The binder covered a patch of an SprT-like domain-containing protein from Planctomycetota, formed by the amino terminus, parts of two helices, and neighbouring strands and loops. The surface mixed methionine, valine and aromatic side chains with histidines and lysines.

Target sequence: MNMWDAKAMAEGLMREHGLLPRWSFGFNQRKRTLGLCDYGKKRIELSVHLVHGNDEEAVRDTLLHEIAHAIAGAKAGHGEKWKRVCIEIGARPERCDRSASMPKGKWMASCAGCGHEHTRHRRPLKGRTYYCRECGARAGELVFRRDGGEKLKASQG

Starting sequence of the 66-residue minibinder: QSKKEALYRAIMEVLKEKMEEEDNPSFYEYLKSSLEGATLEQLLYFLENFLDDETREEIMRRVAAQ

Folding the sequences together gives this model.
Amino acid sequence: MNMWDAKAMAEGLMREHGLLPRWSFGFNQRKRTLGLCDYGKKRIELSVHLVHGNDEEAVRDTLLHEIAHAIAGAKAGHGEKWKRVCIEIGARPERCDRSASMPKGKWMASCAGCGHEHTRHRRPLKGRTYYCRECGARAGELVFRRDGGEKLKASQG
Amino acid sequence: QSKKEALYRAIMEVLKEKMEEEDNPSFYEYLKSSLEGATLEQLLYFLENFLDDETREEIMRRVAAQ
Repeated sequence: MNMWDAKAMAEGLMREHGLLPRWSFGFNQRKRTLGLCDYGKKRIELSVHLVHGNDEEAVRDTLLHEIAHAIAGAKAGHGEKWKRVCIEIGARPERCDRSASMPKGKWMASCAGCGHEHTRHRRPLKGRTYYCRECGARAGELVFRRDGGEKLKASQG
Repeated sequence: QSKKEALYRAIMEVLKEKMEEEDNPSFYEYLKSSLEGATLEQLLYFLENFLDDETREEIMRRVAAQ
């Protein structure tokens, strides 16, 4: 999505839901976080990598998620109050968007249970077993390997 | 304007160098294309909001040297 269109959409949505001018909007350079709601600073942020790698629909969904946090308050987390706010403003009441395109890490694994690709930016720890969250320990073991490089065993068993 | 042109030139130079680092060339190309036709206000906002501290400081050093 264009960065200036993302800024205008964010400010428009925040105004629509009564957050401006008390809250502010900005960007950050985080590669693993889509957006941020900072209650202390009253600031909503989007990752520039989210905006680079995704279309308007995905960016809008992340914005509405963070706006719902601002409306629901710091104590709500992803609880029932937050979920009701999501429904009221047209956000999906889900904790994270796994469909968003973000910078991929050089360490790659595919889940044998569901076929989903997983990446990490840092080398996986030796002797630690990694699992697909959907398939769990029974079918979702992840064996990371570096692109064109060394394969790390996640488990011996 | 002269201030705008100096800032634009410094930004484009640093982004070009970042693109030549093969780790993430598509991201820096995106940043460069997003600044096409930018106003001075947009260039200043970009500098403050889209870049890490190290990259911003390098750009500001080059602006000062002009």

The binder's second helix lay along the target's Met3, Val48, His49 and His52, while its third helix and the following loop met the target's Trp4, Lys7 and Phe27. Every structure and every shift in binding described here was computed rather than measured. Each round made changes to the best binder so far, called the parent sequence.

## Round 1: Y30W

Tyr30, in the binder's second helix, hydrogen-bonded to the backbone of target Met1 and Met3 and rested against His52. The complex bearing Y30W was predicted to be tighter than that of the starting sequence. Tryptophan kept the Met1 bond, lost the Met3 bond, and packed against Met3, Val51 and His52. Its larger ring probably covered more nonpolar surface while still donating a hydrogen bond. This variant became the parent sequence.

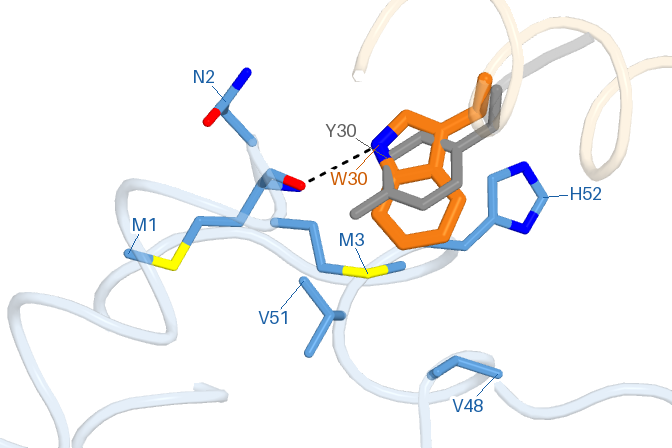
Y30W beside target Met1, Met3, Val51 and His52, with the old side chain gray, the new one orange and target residues blue. These views use one predicted model apiece and draw its polar contacts as dashes; the text counts only contacts that most of the models share.

## Round 2: W30F and L51N

Binder Trp30 engaged target Met1, Met3, Val51 and His52, whereas binder Leu51, in a loop, only grazed target Gln29. Against the parent sequence, predicted binding was weaker. Phe30 touched target Val48, Val51 and His52, Asn51 made no steady contact, and binder Asn49 lost its backbone bond to Gln29. Phenylalanine's inability to hydrogen-bond to Met1 may have contributed.

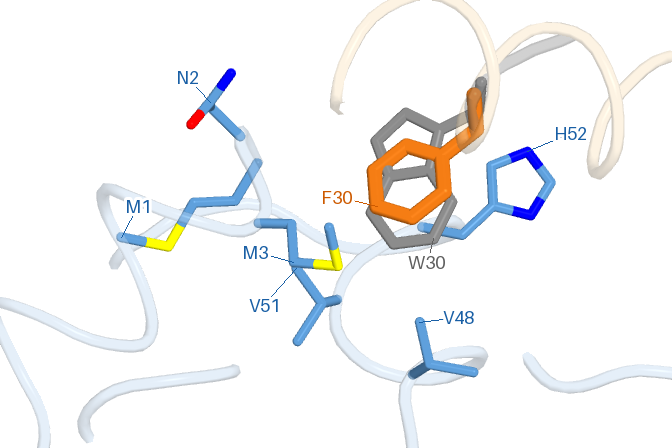
W30F near target Met1, Met3, Val48, Val51 and His52.

## Round 3: S34M and Q42W

Binder Ser34, in the second helix, bonded through its backbone to target Trp4, against which Gln42 of the third helix packed. The sequence containing both changes was predicted to bind far more loosely. No reliable pose emerged, so crowding around Trp4 remained conjecture.

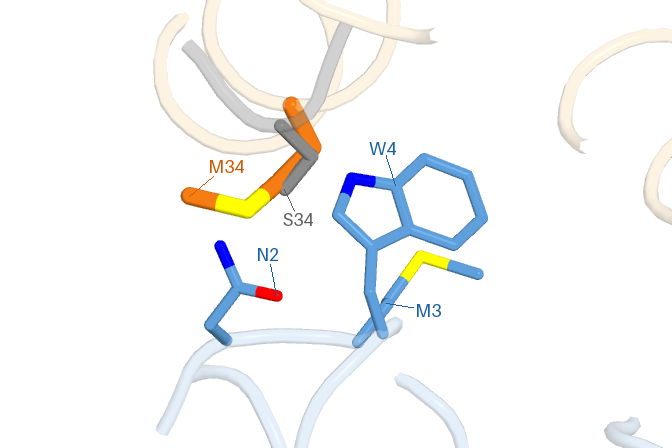
S34M beside target Asn2, Met3 and Trp4.

## Round 4: N24A and W30Y

Binder Asn24, in a loop, had no steady contact, while Trp30 spanned target Met1, Met3, Val51 and His52. The modelled complex was looser than with the parent sequence. Tyrosine regained the Met3 bond but missed Val51, and backbone bonds from binder Ser26 to target His52 and binder Asn49 to target Gln29 disappeared. This agreed with round 1, although N24A may have contributed.

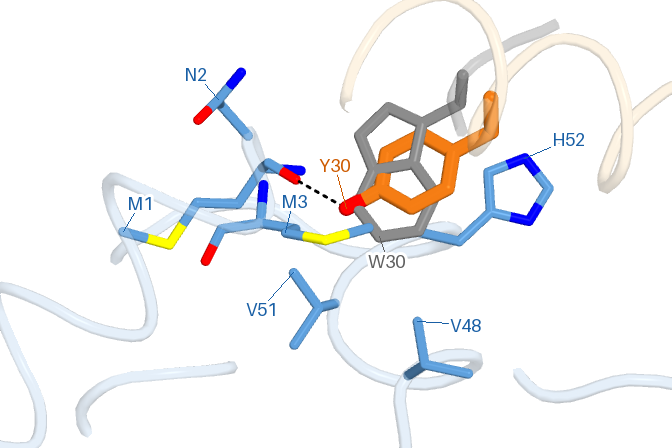
W30Y near target Met1, Met3, Val51 and His52.

## Round 5: Y45L and L51N

Tyr45, in the binder's third helix, lay against target Trp4, Lys7 and Phe27, and binder Leu51 brushed target Gln29. Computed binding was far weaker than for the parent sequence. Leu45 scarcely reached Lys7, Asn51 grazed target Arg30, and the binder shifted, taking its Phe50 off target Met3 and Phe27. Leucine probably could not replace the broad aromatic face.

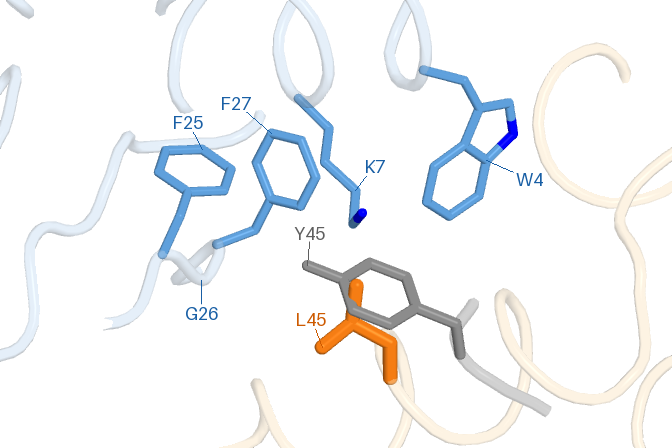
Y45L beside target Trp4, Lys7 and Phe27.

## Round 6: F27L and F50E

Binder Phe27, in the second helix, touched target Val48, His49 and His52; binder Phe50, in a loop, touched target Met3 and Phe27. The changed sequence was expected to bind much more loosely. The pose moved, Leu27 missed His52, and Glu50 left Met3 while bonding to the backbone of target Phe27. A charge probably suited this nonpolar patch poorly, though either change could have been responsible.

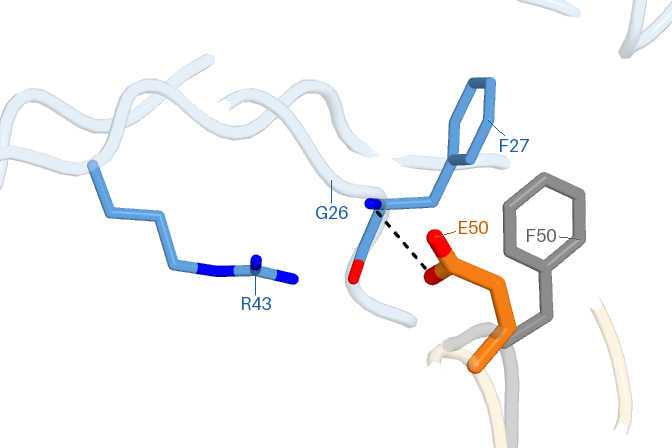
F50E near target Gly26, Phe27 and Arg43, with the old binder superposed on the new pose.

## Round 7: Y45R and F50Y

Binder Tyr45 and Phe50 together covered target Met3, Trp4, Lys7 and Phe27. The complex bearing both changes was predicted to be far looser than with the parent sequence. The binder had no dependable placement, leaving no contacts to interpret.

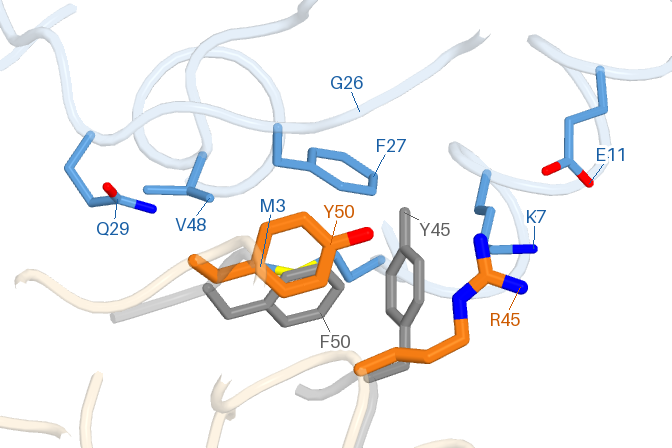
Y45R and F50Y, superposed on the earlier pose, near target Met3, Lys7, Phe27 and Gln29.

## Round 8: K18R

Lys18, in the binder's first helix, had no steady contact with the target. Relative to the parent sequence, predicted binding was weaker. Arginine made none either, so the contacts offered no explanation.

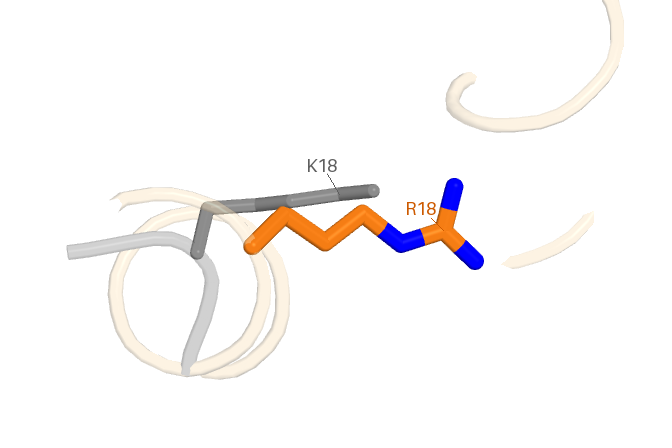
K18R in superposed binders, with no target residue near enough to draw.

## Round 9: S26F and F27S

Ser26, in the binder's second helix, hydrogen-bonded to target His52, and binder Phe27 packed against target Val48, His49 and His52. The resulting sequence was modelled as binding far more loosely. Phe26 reached Val48 and His52, Ser27 made only a backbone bond to His52, and binder Trp30 lost target Val51. The relocated ring, which missed His49, apparently could not substitute for the original.

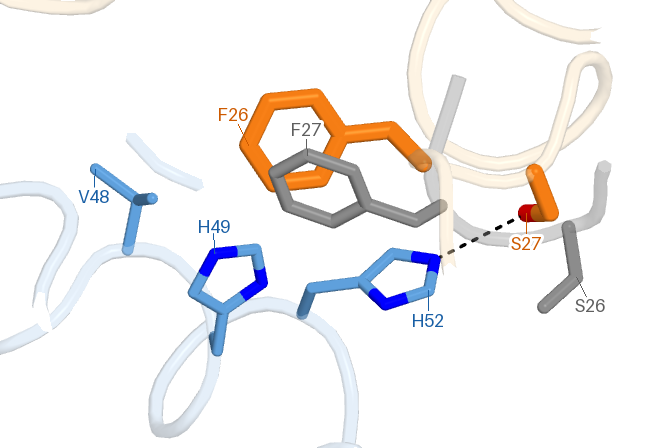
S26F and F27S beside target Val48, His49 and His52.

## Round 10: L31M and Y45R

Leu31, in the binder's second helix, skimmed target Met3, while binder Tyr45 contacted target Trp4, Lys7 and Phe27. The computed complex was much looser than with the parent sequence. Met31 packed against Met3, but Arg45 retained only Trp4, and binder Asn49 lost its bond to target Gln29. The added packing seemingly could not offset these losses.

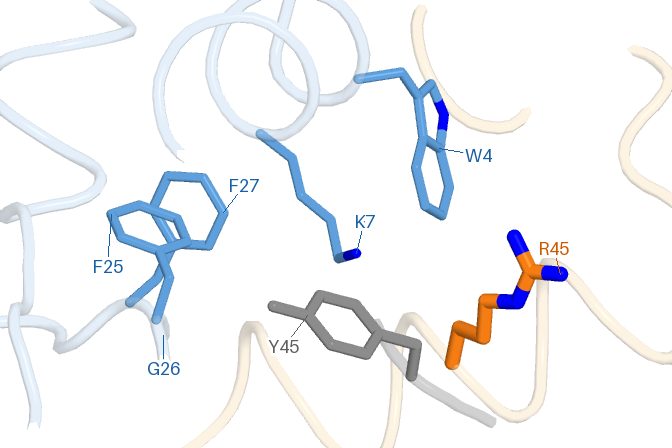
Y45R near target Trp4, Lys7 and Phe27.

## Round 11: Y45R

Binder Tyr45, which bridged target Trp4, Lys7 and Phe27, was changed alone. Against the parent sequence, predicted binding was far weaker. Arginine again touched only Trp4, and this change could by itself account for rounds 7 and 10. Repulsion from Lys7 was possible, but the result with uncharged leucine suggested that losing the ring was the common cause.

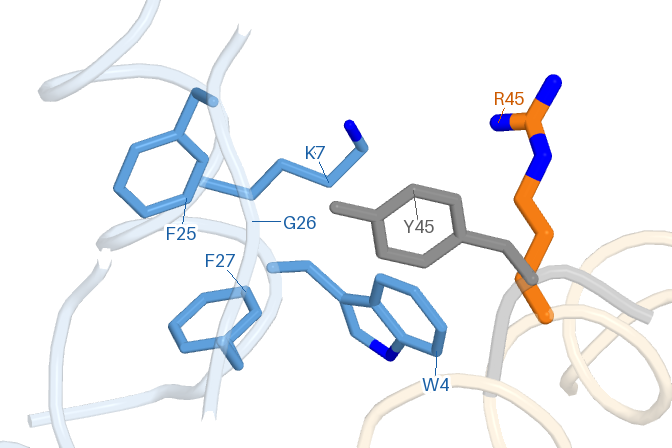
Y45R beside target Trp4, Lys7 and Phe27.

## Round 12: F27Y and S34V

Binder Phe27 rested on target Val48, His49 and His52, and the backbone of binder Ser34 bonded to target Trp4. The sequence containing both changes was predicted to bind more loosely. Tyr27 kept the same partners and Val34 added packing against target Met3 and Trp4, but binder Ser26 lost its backbone bond to His52. These contacts did not clearly explain the result.

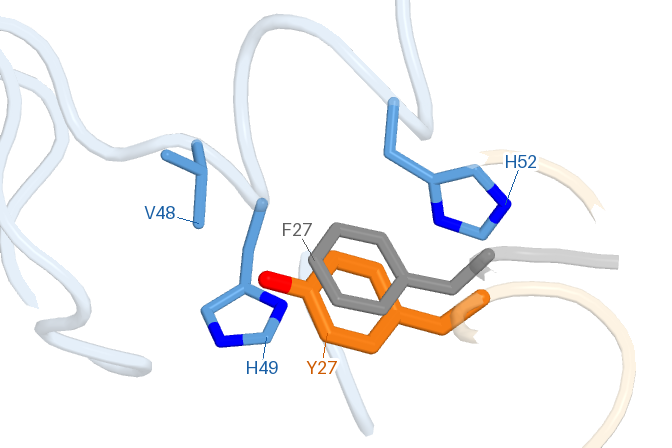
F27Y beside target Val48, His49 and His52.

## Round 13: W30V and Q42F

Binder Trp30 met target Met1, Met3, Val51 and His52, and binder Gln42 met target Trp4. The complex was expected to be far looser than with the parent sequence. No trustworthy pose was found. Valine was plausibly too small to replace tryptophan, although Q42F could also have been responsible.

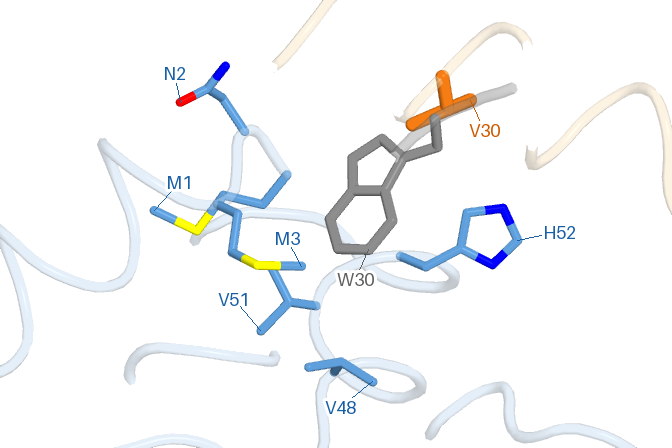
W30V, superposed on the earlier pose, near target Met1, Met3, Val51 and His52.

## Round 14: S34Q and V63L

Binder Ser34 offered a backbone bond to target Trp4, while Val63, in the binder's fourth helix, had no steady contact. Compared with the parent sequence, predicted binding was stronger. Gln34 kept the Trp4 bond, packed against target Met3 and hydrogen-bonded to its backbone, although binder Ser26 lost its side-chain bond to target His52. Leu63 stayed clear of the target. Glutamine's reach and amide group were the likelier explanation, but neither change was tested alone. Both entered the parent sequence.

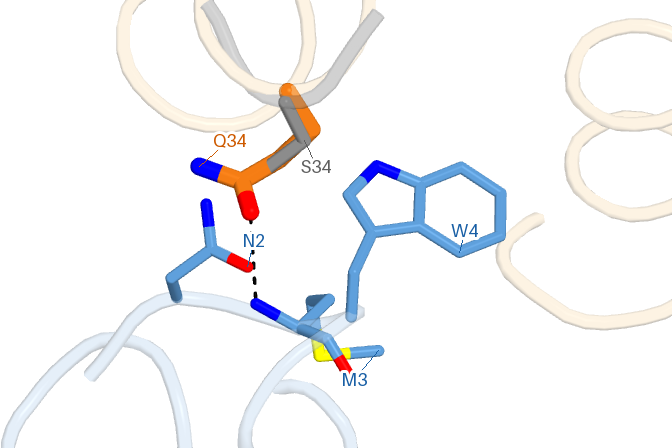
S34Q beside target Asn2, Met3 and Trp4.

## Round 15: W30N and Q34L

Binder Trp30 and Gln34 bonded to the backbone of target Met1 and Met3, respectively, and both packed against Met3. The changed sequence was predicted to bind far more loosely. Its placement was unreliable, perhaps because asparagine lacked the ring and leucine the amide.

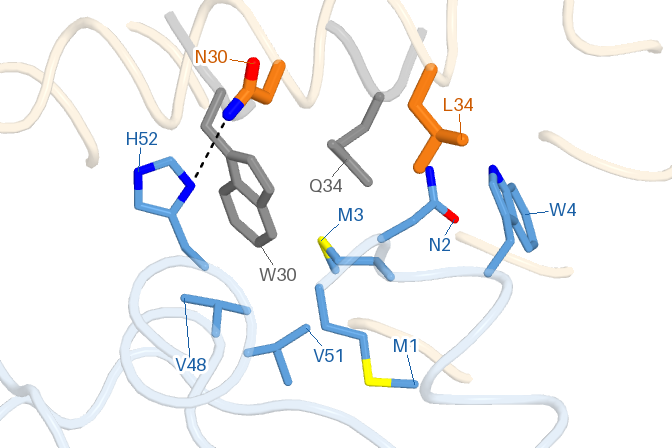
W30N and Q34L near target Met1, Met3, Trp4, Val51 and His52.

## Round 16: F27Y and L51Q

Binder Phe27 contacted target Val48, His49 and His52, and binder Leu51 lightly touched target Gln29. The modelled complex was looser than with the parent sequence. Tyr27 preserved the packing, Gln51 had no steady partner, and some contacts were gained elsewhere. The contacts did not explain the decline, though F27Y was shared with round 12.

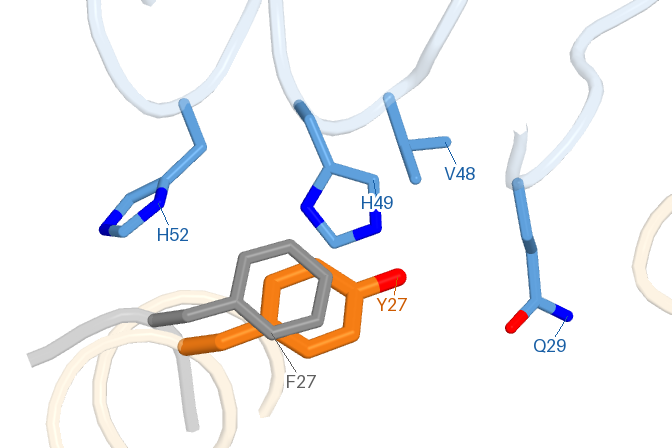
F27Y near target Gln29, Val48, His49 and His52.

## Round 17: K18R

Binder Lys18, still without a steady target contact, was changed in the updated parent sequence. Computed binding was weaker, as in round 8. Arginine again found no partner, and the cause remained unexplained.

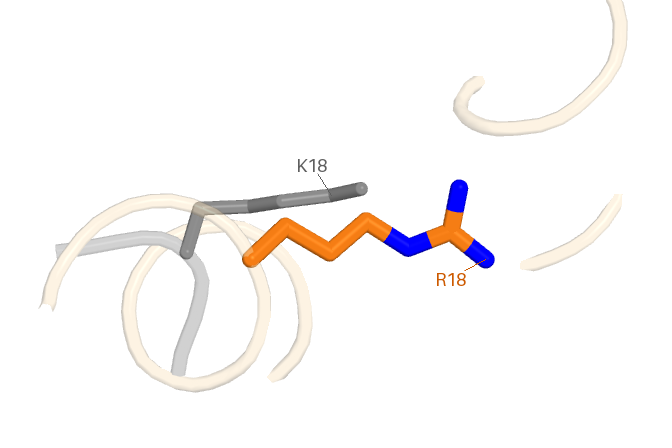
K18R in superposed binders, with no target residue close enough to show.

## Round 18: Q42S and F50Y

Binder Gln42 leaned on target Trp4, and binder Phe50 on target Met3, Trp4 and Phe27. The sequence containing both changes was predicted to bind much more loosely. Ser42 still touched Trp4, but Tyr50 lay against target Gln29 and Val48 instead, and binder Tyr45 lost Trp4 despite new polar contacts. The added hydroxyl may have displaced the ring from its nonpolar site, though F50Y was never isolated.

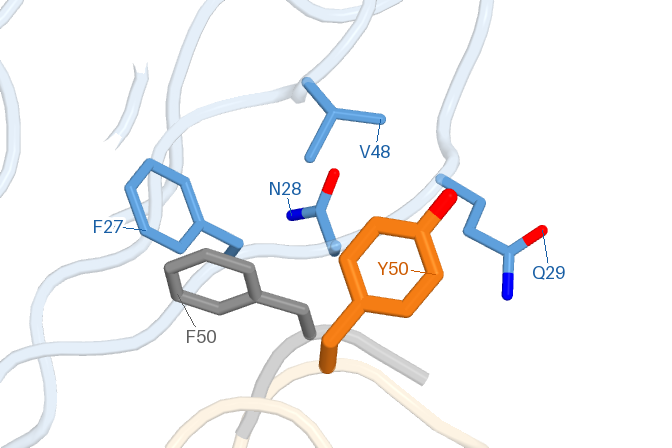
F50Y near target Phe27, Gln29 and Val48, with the old binder superposed on the new pose.

## The resulting binder

The best design came from round 14 and carried Y30W, S34Q and V63L. Its interface was modelled with confidence, and it was predicted to bind more tightly than the starting sequence.

Final sequence: QSKKEALYRAIMEVLKEKMEEEDNPSFYEWLKSQLEGATLEQLLYFLENFLDDETREEIMRRLAAQ

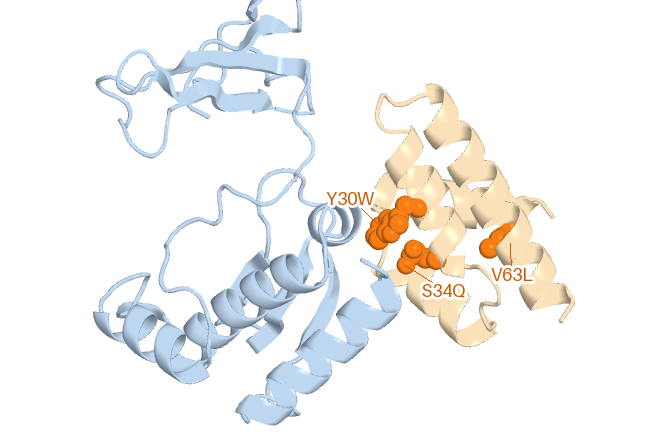
The final complex, with the target pale blue, the binder pale orange and side chains differing from the start as orange spheres.

The predictions favored aromatic binder side chains over the target's nonpolar patches, paired with hydrogen bonds to its amino-terminal backbone. The firmest evidence supported tryptophan at position 30, spanning target Met1, Met3, Val51 and His52, and tyrosine at 45, across target Trp4, Lys7 and Phe27. Paired changes supported phenylalanine at 27, against target Val48, His49 and His52; phenylalanine at 50, against target Met3, Trp4 and Phe27; and glutamine at 34, bonded to the target's Met3 backbone. Binder Gln42 on target Trp4, the backbone bond from binder Asn49 to target Gln29, and a salt bridge from binder Asp23 to target Lys106 completed the interface.

The predictions disfavored arginine at binder positions 45 and 18. Less certainly, they argued against smaller residues at 27, 30 or 45, tyrosine at 27 or 50, a negative charge at 50, aromatic bulk at 42, and polar replacements for binder Leu51.